# Side-chain swaps in an antibody against a DUF2237 domain-containing protein

The antibody Fv covers a largely helical surface of its target, a DUF2237 domain-containing protein, where nonpolar patches adjoin amide and charged side chains.

Target: MPFHPDPKINGLNVLGEPLASCCFSPITGYFRNGFCHTATTDLGQHTVCAEMTSEFLNFSQKVGNDLITPLPEHGFPGLQPGDFWCLCVTRWVEAYQNDMAPRVKLQACHQAVLAYVPLDLLMEYAV

Starting antibody: VH: EVQLVESGGVVVQPGGSLRLSCAASGFTISDYPMSWVRQAPGKGLEWVSLIYPDSSFIYYADSVKGRFTISRDNSKNSLYLQMSSLRAEDTALYYCASLRRTRGYGFGLIMGVWGKGTTVTVSS VL: DIQMTQSPSSLSASVGDRVTITCQASQVIYKFLNWYQQKPGKAPKLLIYDASTLQTGVPSRFSGSGSGTDFTFTISSLQPEDIATYYCQQAIKSRTTFGPGTKVDIK

The predicted pose of the binder on its target:
């Protein structure tokens, strides 16, 4: 069963609302709980809930962030176009700078994204 | 300990060709986007070209597009700039630079390591 | 491509003075702006990235602010070793561009 968001536990999204879930199939997030939660231990800041495209997945592989190849020993299933995934915020910015940024589910992007990407920019990529 | 050293700058006639090299030490360029930036005598910095680690994404300034080719050989830890159809306005000190990672895993177009430059003079 | 302008083109100030340099982009670049220092005869050195974040090891007298199209670089108390040309750089797209530079001298 997918988790329902709890505002007191999940924190806020980029809109200032309770953080919504990103995806449970595949199950995503730094904590693999379906939410783009973060913590001081999350060096990558896996806070951007993004919809995978073929273009982004190929770009990401070529710049050293392979999201296509399964890593069963780490519980990573490999992603396909249409999957939602909690991306590292700086990998989303890198894609944006190269015109390869995927669209984002604003309600599932953690408010910490705003330290890297202004809301106005993210809104242009809203799903 | 981290260094970029450019070489190959010489005096060359207009219309000529020249290849610049940039050797890295103290780090492996295979993980980093690399860039050439030039500075004409007494002038400001002008970005020339950028190449991503597997050479899949390459960008040029309009002033050099079609005449210059950036390339890299990660096995030799080296970056190159092949210049052709050289013009007087290409006279400059040419810097090699590497992009650094942001606070995270991606790159933010931040030129964190610079070489000392190599001088190209296009003169008859 | 995004054009960057800087003001002033040059300035002279006394040791201890507050120095302010502005940089303007031809279109919105949000906070994707870096500042570099180039001392005479030397390669450029990164001072500030993302408009306001100091690079490690950079003295706290240097600061940056702004977003959108208008950016400010400040030296709170000018020191003799700050004689240099300062460049802004838009970092919003991979076809990056530099401002024309501001030369800072001591009176």
């Amino acid at each position: 069963m997918p988790f329902h968001p709890d505002p007191k536990i999940n924190g806020l999204n980029v809109l200032g609302e309770p953080l919504a879930s990103c995806c449970f199939s595949p199950i995503t997030g730094y904590f693999r709980n379906g939410f783009c939660h973060t913590a001081t231990t999350d060096l990558g800041q896996h806070t951007v809930c993004a919809e995978m495209t073929s273009e982004f997945l190929n770009f990401s592989q070529k710049v050293g962030n392979d999201l296509i190849t399964p890593l069963p020993e780490h519980g990573f299933p490999g992603l396909q176009p249409g999957d939602f995934w909690c991306l590292c915020v700086t990998r989303w910015v890198e894609a944006y700078q190269n015109d390869m940024a995927p669209r984002v589910k604003l309600q599932a992007c953690h408010q910490a994204v705003l330290a890297y990407v202004p809301l106005d920019l993210l809104m242009e990529y809203a799903v | 300990e981290v260094q970029l050293v450019e070489s190959g700058g010489v005096v060359v006639q207009p219309g000529g060709s020249l290849r610049l090299s940039c050797a890295a030490s103290g780090f492996t360029i295979s993980d980093y986007p690399m860039s050439w930036v030039r500075q004409a005598p007494g002038k400001g910095l002008e970005w020339v070209s950028l190449i991503y680690p597997d050479s899949s994404f390459i960008y040029y300034a309009d002033s050099v597009k079609g005449r210059f080719t950036i390339s890299r050989d990660n096995s030799k830890n080296s970056l190159y700039l092949q210049m052709s159809s050289l013009r007087a306005e290409d006279t400059a000190l040419y810097y090699c630079a590497s992009l650094r990672r942001t606070r995270g895993y991606g790159f933010g177009l931040i030129m964190g390591v610079w070489g000392k430059g190599t001088t190209v003079t296009v003169s008859s | 491509d995004i054009q960057m302008t800087q003001s002033p083109s040059s300035l002279s100030a006394s040791v201890g003075d507050r120095v302010t340099i502005t940089c303007q982009a031809s279109q919105v670049i949000y906070k994707f702006l870096n500042w570099y220092q180039q001392k005479p005869g030397k390669a450029p050195k990164l001072l500030i990235y993302d408009a306001s974040t100091l690079q490690t090891g950079v003295p706290s007298r240097f600061s940056g602010s702004g977003s959108g199209t208008d950016f400010t670089f400040t030296i709170s108390s000018l020191q003799p070793e700050d004689i240099a040309t300062y460049y802004c750089q838009q970092a919003i797209k991979s076809r990056t561009t530099f401002g024309p530079g501001t030369k800072v001298d001591i009176k």

Residues are numbered sequentially along each chain, not by an antibody convention. All structures and binding effects are computed, not measured. Each mutant is compared with the incumbent, the best design so far.

## Heavy-chain F57→V and Y105→K, light-chain A91→G

Initially, F57 lies against target F59 and V63, and Y105 against target G44 and C88. The Y105 and A91 backbones hydrogen-bond to target T90 and Q97, respectively.

The modelled interface improves, and this mutant becomes the incumbent. V57 and G91 only graze the target, while K105 rests on target A115. Heavy-chain F107 gains a backbone hydrogen bond to target Q97, suggesting that CDR-H3 settles into a better position.

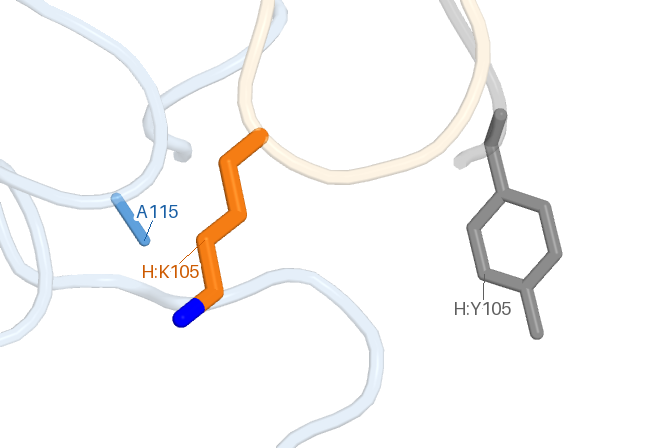
Heavy-chain Y105→K by target A115, with the old side chain gray, the new orange and the target blue. Throughout, dashed lines are the polar contacts of just the one model drawn; the discussion ignores those that don't recur across predictions.

## Heavy-chain G104→A, K105→R and L109→R

G104 brushes target Y116, K105 contacts target A115, and L109 meets target Q97.

Predicted binding is about unchanged, so the incumbent stays. A104 and R105 have no steady partner, and heavy-chain F107 loses its hydrogen bond. A new bond from heavy-chain Y52 to target E94 may compensate.

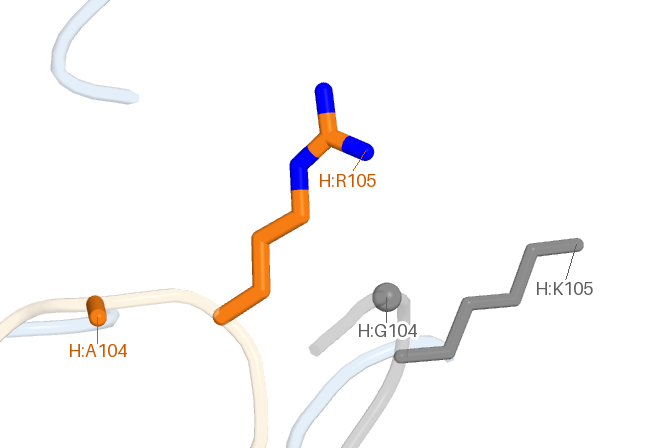
Heavy-chain K105→R and G104→A, with no target residue near enough to draw.

## Light-chain Y30→R, I92→M and S94→P

Y30 lies across target P118, D120 and L121 and hydrogen-bonds to target E124. I92 touches target Y96, while S94 hydrogen-bonds to target Q97, backbone to backbone, and to target N98.

The mutant comes out far behind in the prediction, with no reliable placement. Proline lacks both a backbone NH and a hydroxyl, so it probably disrupts serine's bonds, although the other swaps may contribute.

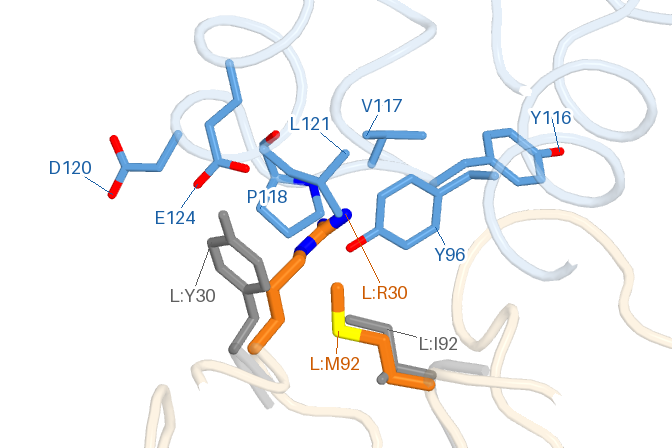
Light-chain Y30→R and I92→M overlaid on the incumbent's pose, near target Y96, P118, L121 and E124.

## Heavy-chain Y52→V and L109→F, light-chain Y30→F

Y52 contacts target V63 and hydrogen-bonds to target N98. L109 meets target Q97, and Y30 bonds to target E124.

This mutant is expected to be a much weaker binder, and its pose is uncertain. Removing two hydrogen-bonding tyrosine hydroxyls is a plausible cause.

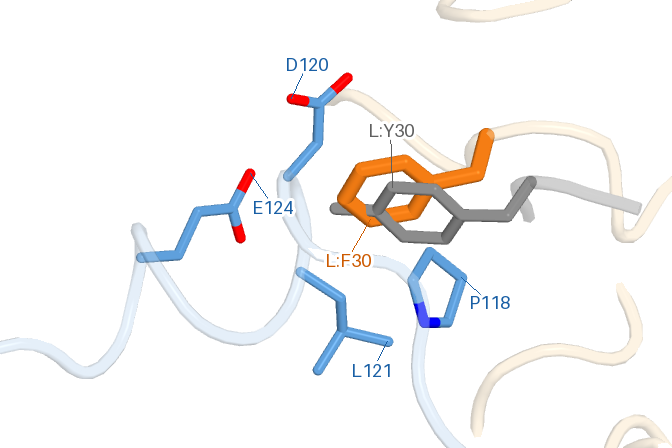
Light-chain Y30→F beside target P118, D120, L121 and E124.

## Heavy-chain Y59→V and R101→N, light-chain G91→L

Y59 and R101 hydrogen-bond to target N98 and Q97, respectively. G91 skims the same glutamine.

The modelled interface deteriorates sharply, leaving no trustworthy pose. Valine cannot reproduce tyrosine's bond, and leucine may crowd the space glycine leaves open.

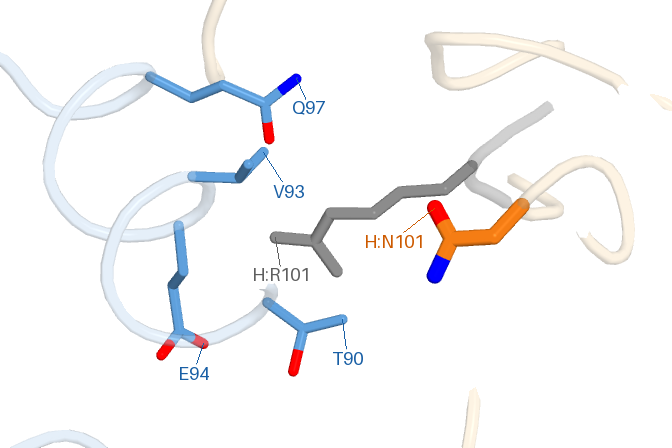
Heavy-chain R101→N overlaid on the incumbent's pose, near target T90, V93, E94 and Q97.

## Heavy-chain I29→L and P33→K, light-chain F32→W

Neither I29 nor P33 steadily touches the target, whereas F32 rests on target P118.

The modelled interaction gets stronger, and all three swaps are kept. W32 retains the proline contact, K33 grazes target Q97, and L29 remains out of contact. Tryptophan's broader ring may cover the proline better, but its contribution is not isolated.

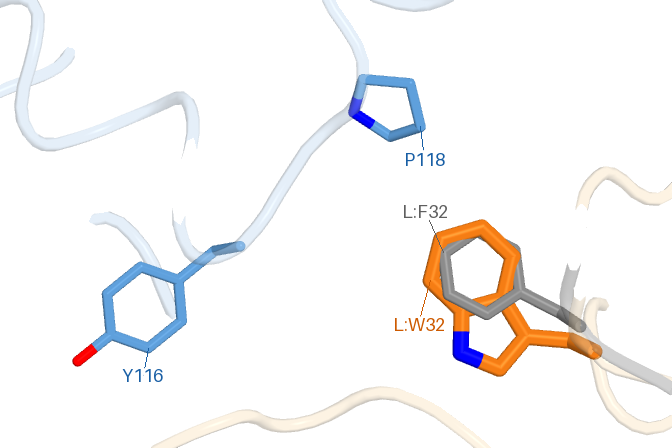
Light-chain F32→W beside target Y116 and P118.

## Heavy-chain T102→S, R103→G and G106→S

These CDR-H3 residues have no lasting target contacts.

The mutant is predicted to bind better and replaces the incumbent. The new residues also lack partners, but heavy-chain Y52 gains a hydrogen bond to target E94. The benefit may be indirect, through loop shape.

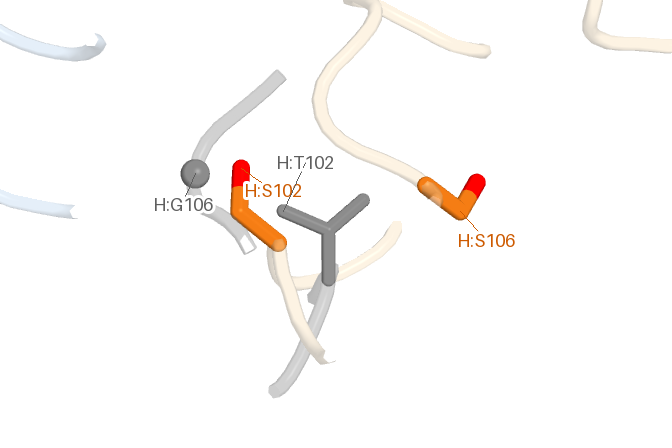
Heavy-chain G106→S and T102→S, with no target residue within drawing range.

## Heavy-chain Y52→R and G108→R, light-chain Y30→N

Y52 now bonds to target E94 and N98, G108 brushes target Q97, and Y30 covers the patch around target L121.

Much weaker binding is expected, and no dependable pose emerges. Losing both aromatic rings probably costs packing, while arginine may be too bulky in glycine's place.

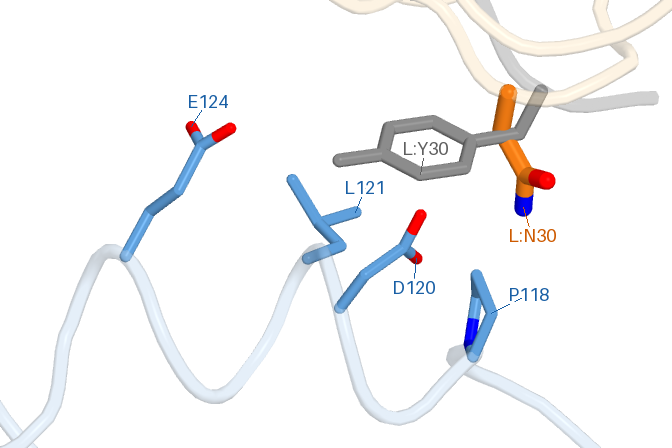
Light-chain Y30→N beside target P118, D120, L121 and E124.

## Heavy-chain V57→D, G104→E and F107→S

V57 lightly touches target F59, K62, V63 and N98, and G104 grazes target Y116. F107 sits against target V93 and Y116.

The modelled interaction gets far weaker. D57 forms a salt bridge with target K62, but E104 gains nothing, and S107 loses target Y116 while keeping its backbone bond. Heavy-chain Y52, S56 and K105 also lose contacts. The new charge pair apparently cannot offset these losses.

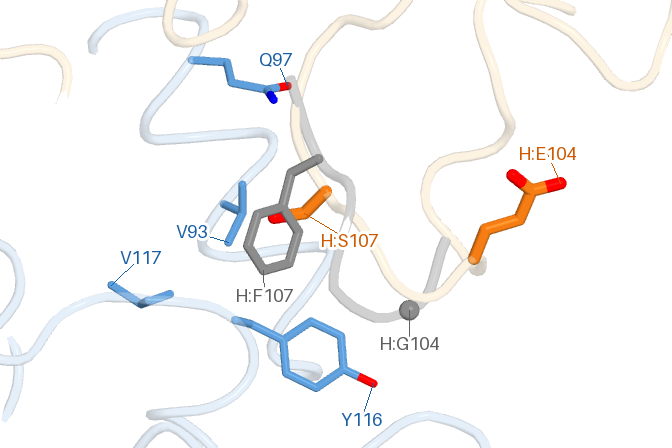
Heavy-chain F107→S and G104→E near target V93, Q97, Y116 and V117.

## Heavy-chain S56→D, light-chain G91→L and K93→I

S56 contacts target K62, and G91 skims target Q97. K93 lies along target Y96 and Q97, bonds to that tyrosine's backbone and forms a salt bridge with target D99.

The mutant falls well behind in the prediction and cannot be placed with confidence. Isoleucine removes the charge that suits the aspartate, and leucine may again cause crowding.

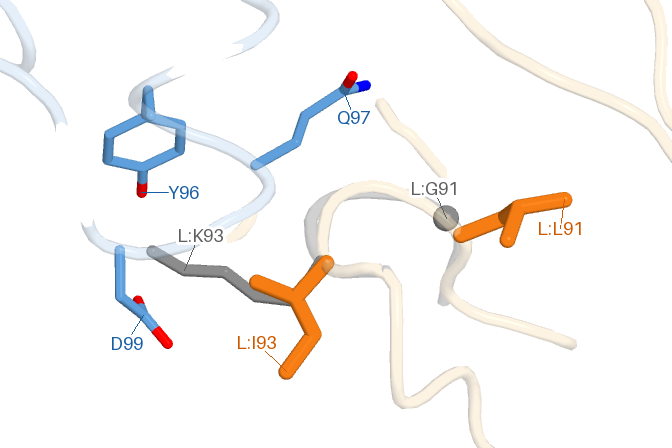
Light-chain K93→I and G91→L overlaid on the incumbent's pose, near target Y96, Q97 and D99.

## Heavy-chain T28→S, R101→T and I110→V

None of the three has a steady target partner in the incumbent.

The mutant comes out ahead in the prediction and is carried forward. Its smaller side chains remain out of contact. Elsewhere, heavy-chain F107 gains target Y96, and light-chain Y30 bonds to the backbone of target L121, whose contact with light-chain W32 disappears. These shifts do not clearly explain the gain.

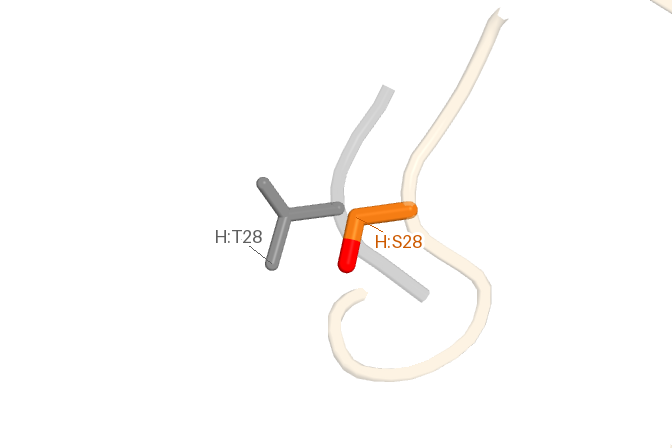
Heavy-chain T28→S, with no target residue close enough to show.

## Heavy-chain S56→N, light-chain K93→L and S94→N

S56 touches target K62, K93 pairs with target D99, and S94 bonds to target Q97 and N98.

Binding is predicted to be far worse, with the pose unresolved. A second nonpolar replacement for K93 points to the salt bridge's importance, though the accompanying swaps prevent a firm attribution.

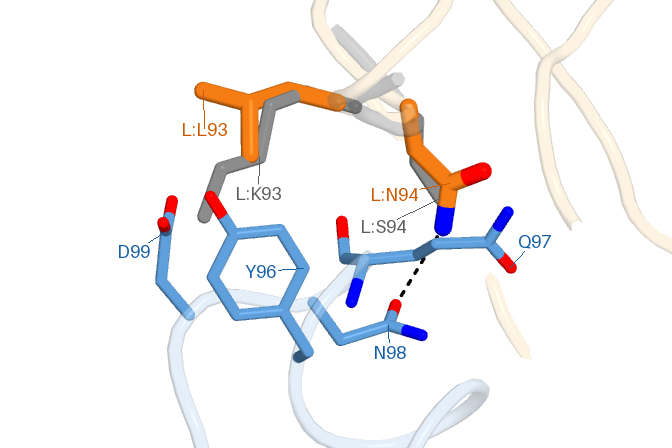
Light-chain K93→L and S94→N near target Y96, Q97, N98 and D99.

## Heavy-chain Y52→F and F107→H, light-chain G91→A

Y52 bonds to target E94 and N98, F107 contacts target V93, Y96 and Q97, and G91 brushes that glutamine.

The modelled interface deteriorates markedly. F52 keeps its packing but loses both hydrogen bonds. H107 shifts from target Y96 toward Y116, bonding to its backbone, and A91 adds no contact. Lost bonds and a less hydrophobic ring may outweigh a new salt bridge between heavy-chain K33 and target E94.

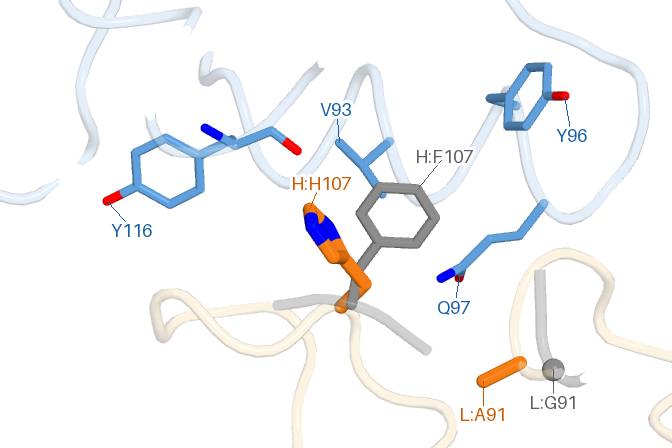
Heavy-chain F107→H and light-chain G91→A near target V93, Y96, Q97 and Y116.

## Heavy-chain Y52→N, S56→G and Y59→N

Both tyrosines hydrogen-bond to target N98. Y52 also engages target V63 and E94, while S56 touches target K62.

This mutant is expected to be a weaker binder and is set aside. N52 and G56 make only glancing contacts, and N59 keeps its hydrogen bond without the packing. Closer contact of heavy-chain V57 with target F59 and V63 may soften the loss.

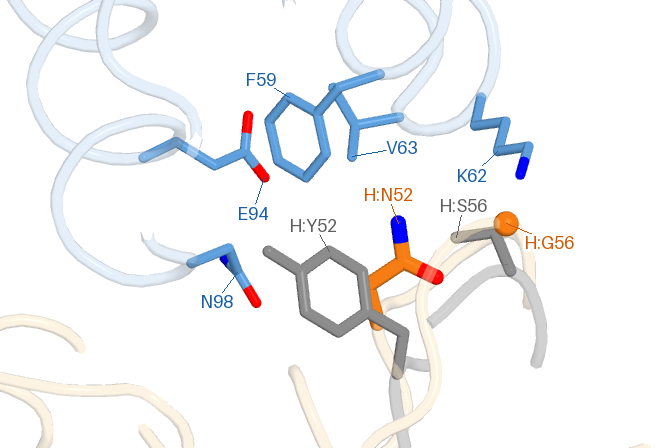
Heavy-chain Y52→N and S56→G near target F59, K62, V63, E94 and N98.

## What the predictions favor

The best design is the incumbent that acquires heavy-chain T28→S, R101→T and I110→V. It is predicted to bind far better than the starting antibody, with a confidently modelled interface.

Final antibody: VH: EVQLVESGGVVVQPGGSLRLSCAASGFSLSDYKMSWVRQAPGKGLEWVSLIYPDSSVIYYADSVKGRFTISRDNSKNSLYLQMSSLRAEDTALYYCASLRTSGGKSFGLVMGVWGKGTTVTVSS VL: DIQMTQSPSSLSASVGDRVTITCQASQVIYKWLNWYQQKPGKAPKLLIYDASTLQTGVPSRFSGSGSGTDFTFTISSLQPEDIATYYCQQGIKSRTTFGPGTKVDIK

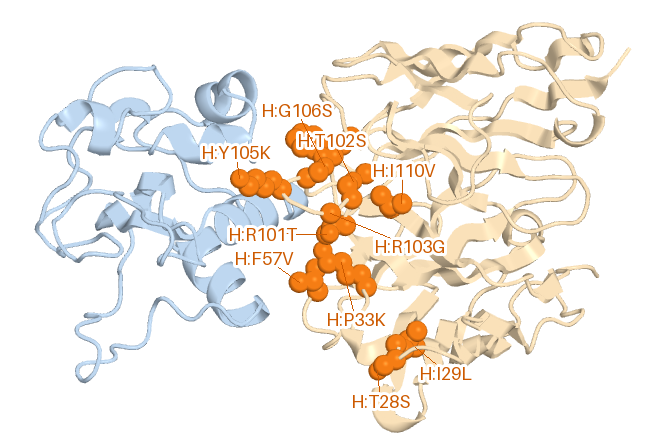
The final complex, with the target pale blue, the antibody pale orange and changed side chains as orange spheres.

Because swaps come in groups, individual preferences are inferred. The predictions favor hydrogen bonds around target E94, Q97 and N98, supplied by heavy-chain Y52 and Y59, light-chain S94 and the heavy-chain F107 backbone. They favor aromatic cover from that phenylalanine over target V93 and Y96, and from light-chain Y30 and W32 around target P118 and L121. Light-chain K93 provides a positive charge for target D99, and heavy-chain K105 lies against target A115 and Y116.

The swaps to avoid, on these predictions, are those that remove the interface rings or their hydroxyls, neutralize light-chain K93, or put bulk at light-chain 91 or proline at light-chain 94.